# Mutating a minibinder against tRNA (guanosine(18)-2'-O)-methyltransferase

The target was tRNA (guanosine(18)-2'-O)-methyltransferase from Rikenellaceae.

Target sequence: MENTANKIEYLREFMLPERFERLASRVVNRTRYMALCLEDIFYPHNASAVIRSAEAFGIQQIHAVQSLCKFQPSQNIVRGTDQWIDLQRWDDTQTLVNHLRADGYRIVVTSPREGGATPSDFDIEAGKFALFLGTEKTGISDWLMNEADSHIHIPMVGFAESLNISVSAAIATNILTERIRANSSIDWRLTSREQEKLLFDWLCCSIRDVEKILRRI

Starting binder sequence: GDDDDAEFESSFKELYDAADDDERKDLESAYKVISSSSNSSSFKKQFVDQYKQFKAGEKLASSKKSKKKLQFAIILAFLSLADFAQSEAESQ

Predicted starting complex, target first:
Amino acid sequence: MENTANKIEYLREFMLPERFERLASRVVNRTRYMALCLEDIFYPHNASAVIRSAEAFGIQQIHAVQSLCKFQPSQNIVRGTDQWIDLQRWDDTQTLVNHLRADGYRIVVTSPREGGATPSDFDIEAGKFALFLGTEKTGISDWLMNEADSHIHIPMVGFAESLNISVSAAIATNILTERIRANSSIDWRLTSREQEKLLFDWLCCSIRDVEKILRRI
Amino acid sequence: GDDDDAEFESSFKELYDAADDDERKDLESAYKVISSSSNSSSFKKQFVDQYKQFKAGEKLASSKKSKKKLQFAIILAFLSLADFAQSEAESQ
Repeated sequence: MENTANKIEYLREFMLPERFERLASRVVNRTRYMALCLEDIFYPHNASAVIRSAEAFGIQQIHAVQSLCKFQPSQNIVRGTDQWIDLQRWDDTQTLVNHLRADGYRIVVTSPREGGATPSDFDIEAGKFALFLGTEKTGISDWLMNEADSHIHIPMVGFAESLNISVSAAIATNILTERIRANSSIDWRLTSREQEKLLFDWLCCSIRDVEKILRRI
Repeated sequence: GDDDDAEFESSFKELYDAADDDERKDLESAYKVISSSSNSSSFKKQFVDQYKQFKAGEKLASSKKSKKKLQFAIILAFLSLADFAQSEAESQ
């Protein structure tokens, strides 16, 4: 705790004050109340678009399951925005679901034609949740559909033969995060300790030769 | 077909008119990639579908800030589609 705060004060001397203030002001808007989870995304451009959108919406936690294919976002699209988020890769969906549930997350899946909630009426107050989006080819796996705690359908899915995952993710995330942030009963911000750790990580990503600099303390 | 092309041009014009100067530069480059692709019709149809989804989602957004974030996402979807089109052409 004290050690991290001291390291932050030391590292801030290695950047312009305005750049530091931009990082510090952004860290306070991040949330772990909603996580995004991608089950076996095939196309790098969809992966890349989801990462950039999630970062823009202040989602801190992204999980990618790569049981069928490797999760390889395109750097042409990501443009380094992945350094501001927590991206984790998993070999299978069950391991990720067990991890999320152990951390207190409800498991929520997108569904094309289910009589579940929409992003506008999903019960956000019932606790933090992880929203899963499925592969472009076949959607959410059967196991995950049966295992999930809740289902959300995106109202416009019925107009296309296949779900565009990046646009659907953006629509759902935008609506859900706006509702979450507007709800005074939801503590959506990171804790002070979490914000401090995150700011430290961002400084380390932003400063050249940071490992050499940190060796001096 | 011709109807898909007209719908693509209308959707792109709306996207472009709403974008800022830096985004417009990226959109111009992406437009050229999609239009010159041997799979141009398929990519145009995909974008039209994405844009319809975006417009439906935009109606659900409750604030100007929320609508602006969604606008960023649909611009990004177009740029990402063009990047995919370019990658496909290079692998051919």

All structures and binding outcomes here came from prediction, not measurement.

## Design 1: F54V and L76M

With F54V and L76M in the starting binder, computed binding went down sharply. Leu76 had packed against the target's Ala49 and Arg52, whereas the more flexible methionine kept only Arg52. Val54 made better contact with target Val167 than the phenylalanine had, but binder Gln53 came away from target Met156. Either mutation could have been responsible.

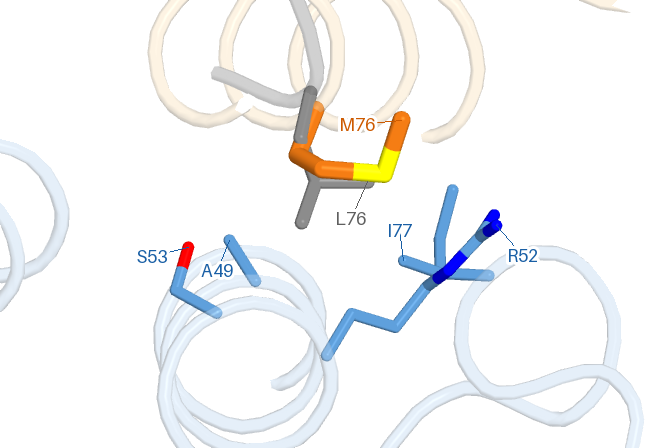
L76M beside target Ala49, Arg52, Ser53 and Ile77, with the old side chain gray, the new one orange and target residues blue. Dashes in these pictures mark polar contacts in a single prediction; a bond that most other predictions lack is treated as absent in the text.

## Design 2: D3E and Q46E

The mutations D3E and Q46E improved the modelled interface greatly. Position 3 made no lasting contact with the target before or after. Gln46 had made none either, but Glu46, on helix 3, hydrogen-bonded to target His45. A carboxylate is a good partner for an imidazole NH, so this bond was the likelier source of the gain, although Q46E was never tested alone. Binder Ala56 lost its packing on target Met156. This design became the parent sequence.

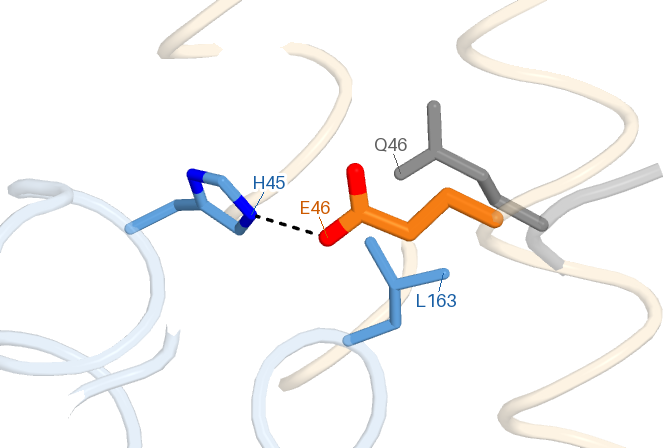
Q46E with target His45 and Leu163.

## Design 3: Q53K and L60F

Adding Q53K and L60F sent computed binding far down. In the parent, Gln53 lay against the target's Met156 and Asn164 and hydrogen-bonded to Ser168, while Leu60 rested on target Pro155 and Ile175. The variant could not be placed reliably, so its contacts were unknown. A new charge or a bulkier ring may have fitted poorly against this partly nonpolar surface.

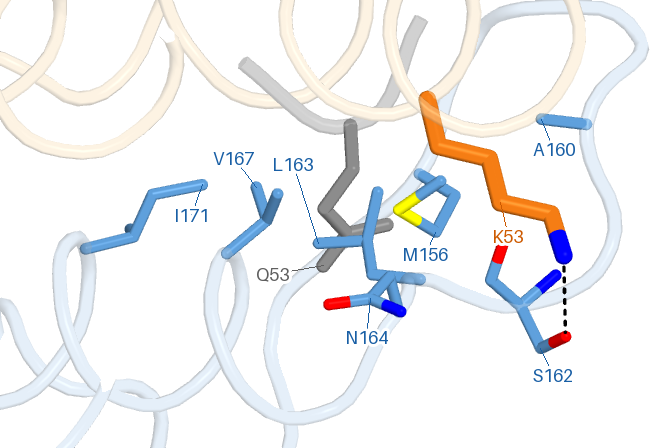
Q53K among target residues including Met156, Asn164 and Val167.

## Design 4: E46V and L81T

The modelled interface deteriorated badly with E46V and L81T. Both original residues had met target His45, Glu46 through its hydrogen bond and Leu81 through packing. No trustworthy pose emerged, but a valine side chain cannot hydrogen-bond and threonine is shorter than leucine, so the histidine plausibly lost both partners.

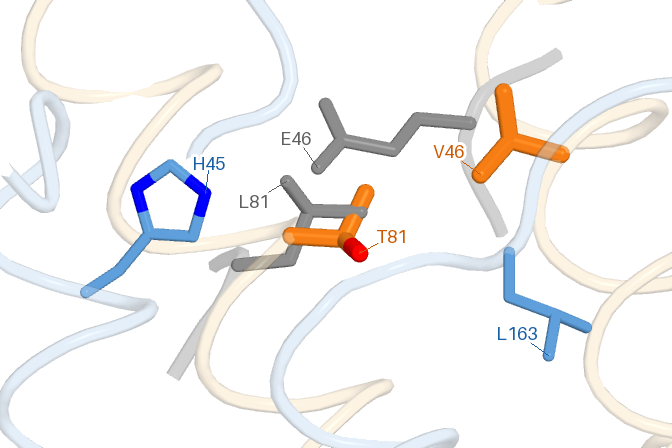
E46V and L81T with target His45 and Leu163.

## Design 5: G57F and A73S

G57F with A73S produced a large drop in computed binding. Phe57 packed against target Ile171, which the glycine had only grazed, while position 73 stayed in marginal contact. The binder shifted, however. Its Glu46 and Gln53 found new hydrogen bonds, but Gln53, Leu60 and Ser62 lost their contacts with target Asn164, Ile175 and Glu178, respectively. Making room for the ring may have displaced helix 3.

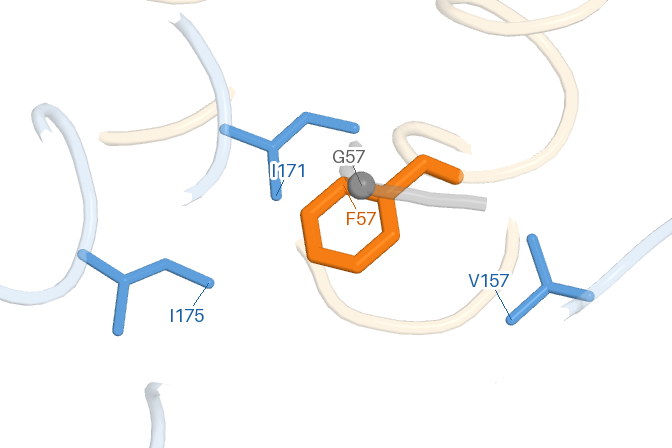
G57F near target Val157, Ile171 and Ile175.

## Design 6: E46H and S80H

When E46H and S80H were introduced, computed binding fell steeply. The prediction gave no dependable placement. In the parent, the small Ser80 fitted against target His45 and Ile77, where a histidine might have been crowded, and E46H removed the carboxylate that had bonded to the same His45.

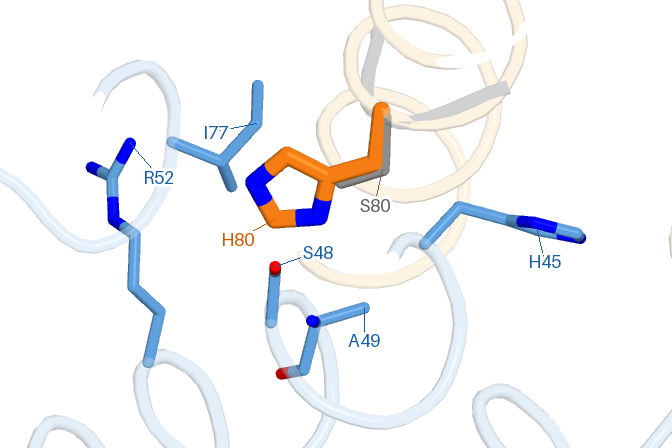
S80H, laid onto the parent's pose, with target His45, Ser48, Ala49, Arg52 and Ile77.

## Design 7: D49A and F84L

D49A and F84L left the modelled interface much worse. Phe84 had covered the target's Tyr43, Pro44 and His45, but leucine reached only His45, suggesting that this patch suited a broad aromatic face. Ala49 gave up a faint contact with target Asn164. The binder's Glu46 also lost its hydrogen bond, among other losses, although Asp26 gained a salt bridge to target Arg79.

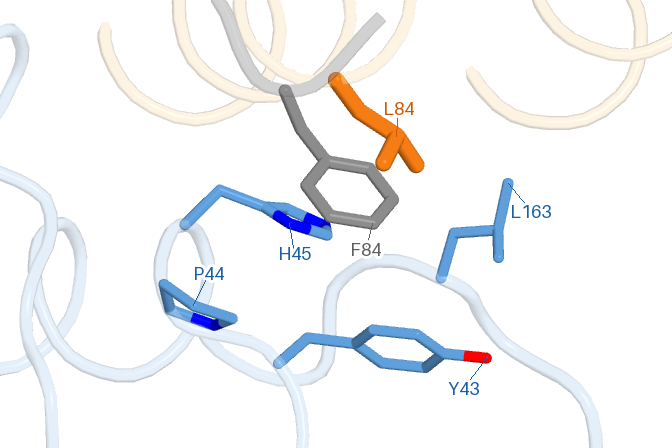
F84L beside target Tyr43, Pro44 and His45.

## Design 8: Q53L and S66K

Computed binding dropped heavily for Q53L plus S66K. The parent's Gln53 had hydrogen-bonded to target Ser168, and its Ser66 had held target Asn174 through both backbone and side chain. The new complex was too uncertain to interpret, but losing the amide and the short hydroxyl could have broken polar anchors on helices 3 and 4.

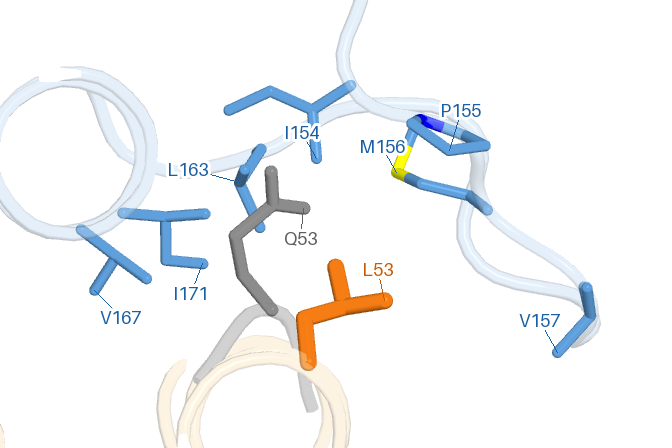
Q53L among target residues including Met156, Val167 and Ile171.

## Design 9: Q53A and L70A

After Q53A and L70A, the modelled interface deteriorated severely. Leu70 had nestled against the target's Ala170, Ile171 and Asn174, whereas alanine merely brushed Asn174. Ala53 exchanged the glutamine's contacts for packing on target Val167, and binder residues 62, 76 and 80 each lost a contact. The shorter side chains probably buried too little surface.

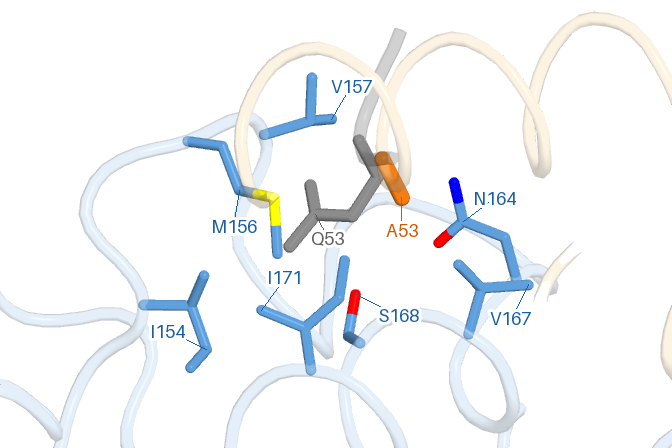
Q53A with target residues including Met156, Asn164, Val167 and Ser168.

## Design 10: D49S and L76K

The pair D49S and L76K took computed binding well below that of the parent sequence. Lys76 lost target Ala49 and remained against Arg52, a presumably unfavorable pairing of positive charges. Ser49 had no stable partner. Further along helix 4, Ser80 left target His45 and Ile77, and Asp83 lost its bond to target Asn76, while helix 3 gained bonds to target Asn164.

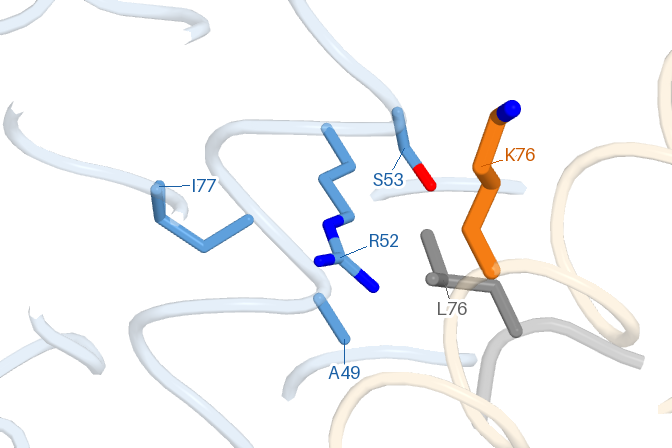
L76K facing target Ala49, Arg52, Ser53 and Ile77.

## Design 11: E46I and L81R

E46I together with L81R made the modelled interface far poorer. Arg81 kept the leucine's packing on target His45 and added a hydrogen bond, but Ile46 no longer engaged the target. The arginine's bond apparently could not stand in for the glutamate's, though binder Gln53 and Leu76 also lost their packing on target Asn164 and Ala49.

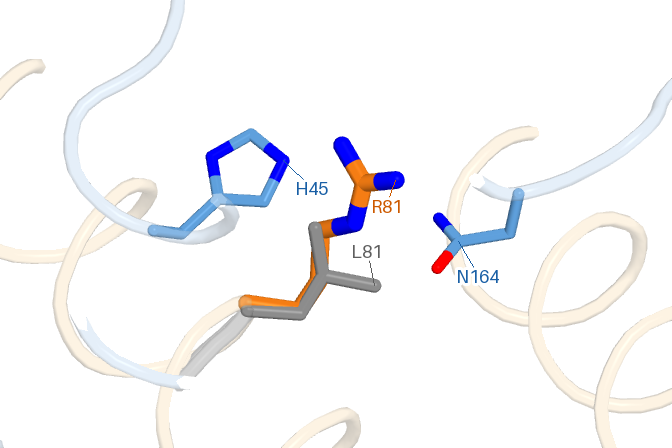
L81R with target His45 and Asn164.

## Design 12: E46K and S66Y

With E46K and S66Y, computed binding went down a long way. No convincing pose was found. Lysine reversed the charge facing target His45, and tyrosine put a large ring where serine had bonded to target Asn174, so either could have disrupted the fit.

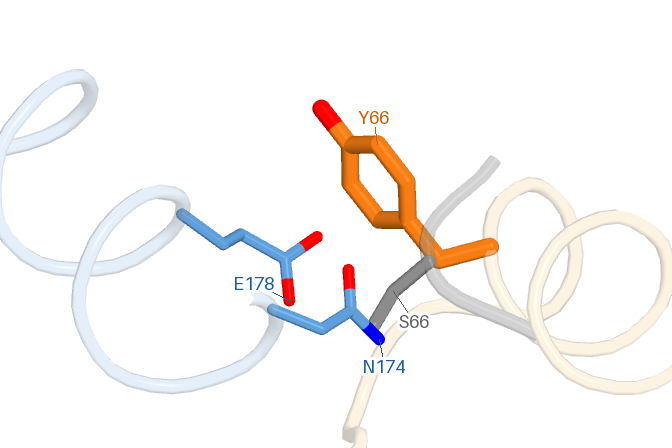
S66Y, superimposed on the parent's pose, with target Asn174 and Glu178.

## Design 13: L76I and F84Y

The modelled interface improved with L76I and F84Y. Ile76 retained the leucine's packing on target Ala49 and Arg52, and Tyr84 covered target Tyr43, Pro44 and His45 as phenylalanine had. Both preserved the character of their sites, but the unchanged partners did not explain the gain or show which mutation supplied it. Both were carried into the new parent sequence.

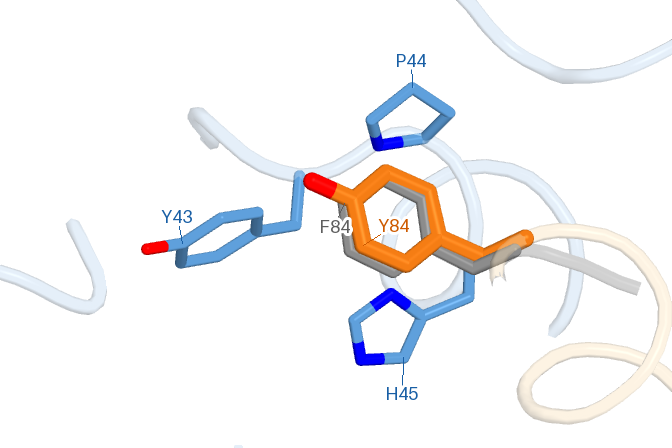
F84Y against target Tyr43, Pro44 and His45.

## Design 14: Y51S and L79T

On that parent, Y51S and L79T lowered computed binding. Leu79 had only skimmed target Ile77, and Thr79 formed a hydrogen bond to target Arg52. However, binder Leu70, Phe72 and Ser80 lost their packing on target Ala170, Arg52 and Ile77, respectively. Position 51 had no consistent target contact in either form, so any effect there may have come through the binder's own fold.

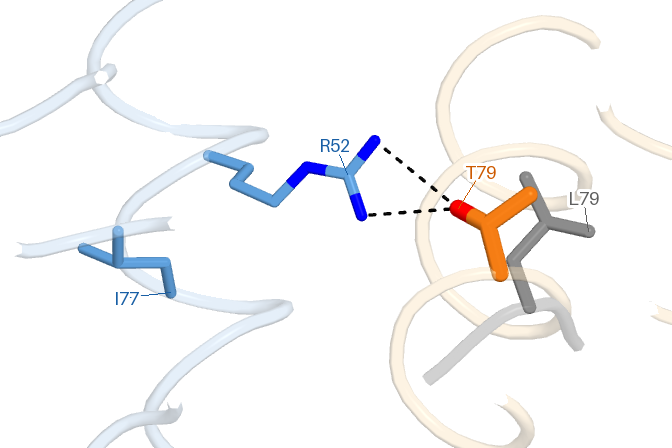
L79T with target Arg52 and Ile77.

## Design 15: L81A and S87E

L81A and S87E caused a large deterioration in the modelled interface. Ala81 scarcely reached target His45, which the leucine had packed against. Glu87 made a hydrogen bond to target Asn76 that serine had lacked, and binder Ala56 regained target Met156. The lost cover over the histidine may have outweighed those additions.

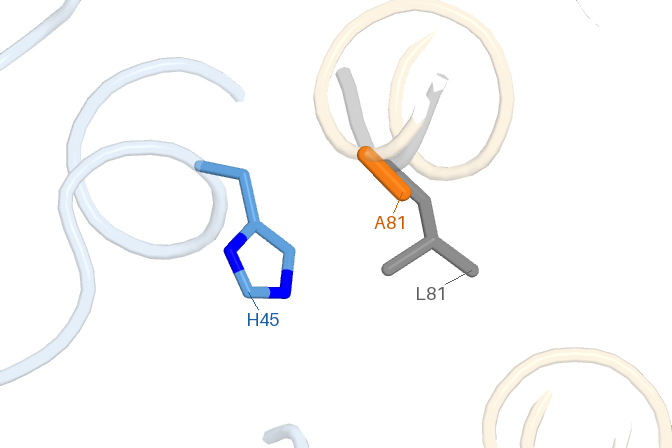
L81A beside target His45.

## The best design: D3E, Q46E, L76I and F84Y

Design 13 was the best overall, with a confidently predicted interface and computed binding far above that of the starting binder.

Final sequence: GDEDDAEFESSFKELYDAADDDERKDLESAYKVISSSSNSSSFKKEFVDQYKQFKAGEKLASSKKSKKKLQFAIIIAFLSLADYAQSEAESQ

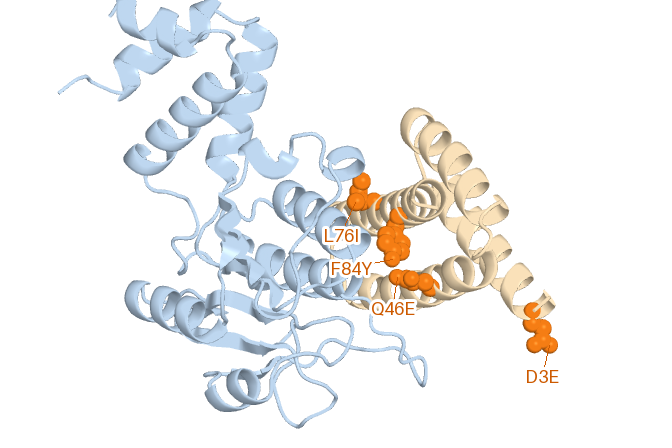
The whole final complex, with the target pale blue, the binder pale orange and the side chains changed by D3E, Q46E, L76I and F84Y as orange spheres.

## What the predictions favored

Binder helices 3 and 4 carried the interface. Around target His45, the predictions favored a glutamate at binder position 46, a small serine at 80, a leucine at 81 and an aromatic ring at 84 that also spanned target Tyr43 and Pro44. Against target Ala49 and Arg52, they favored a branched aliphatic residue at 76. The best design also kept Gln53 on target Met156, Leu60 on Pro155 and Ile175, Leu70 on Ala170, Ile171 and Asn174, and Ser66 hydrogen-bonded to Asn174 and Glu178.

Because the mutations came in pairs, each preference remained an inference. The predictions argued against replacing the binder's Glu46 or Gln53, shortening Leu70 or Leu81, removing the ring at 84, placing methionine or lysine at 76, or adding bulk at 57, 66 or 80. Preserving the existing packing was generally favored over gaining a hydrogen bond at its expense.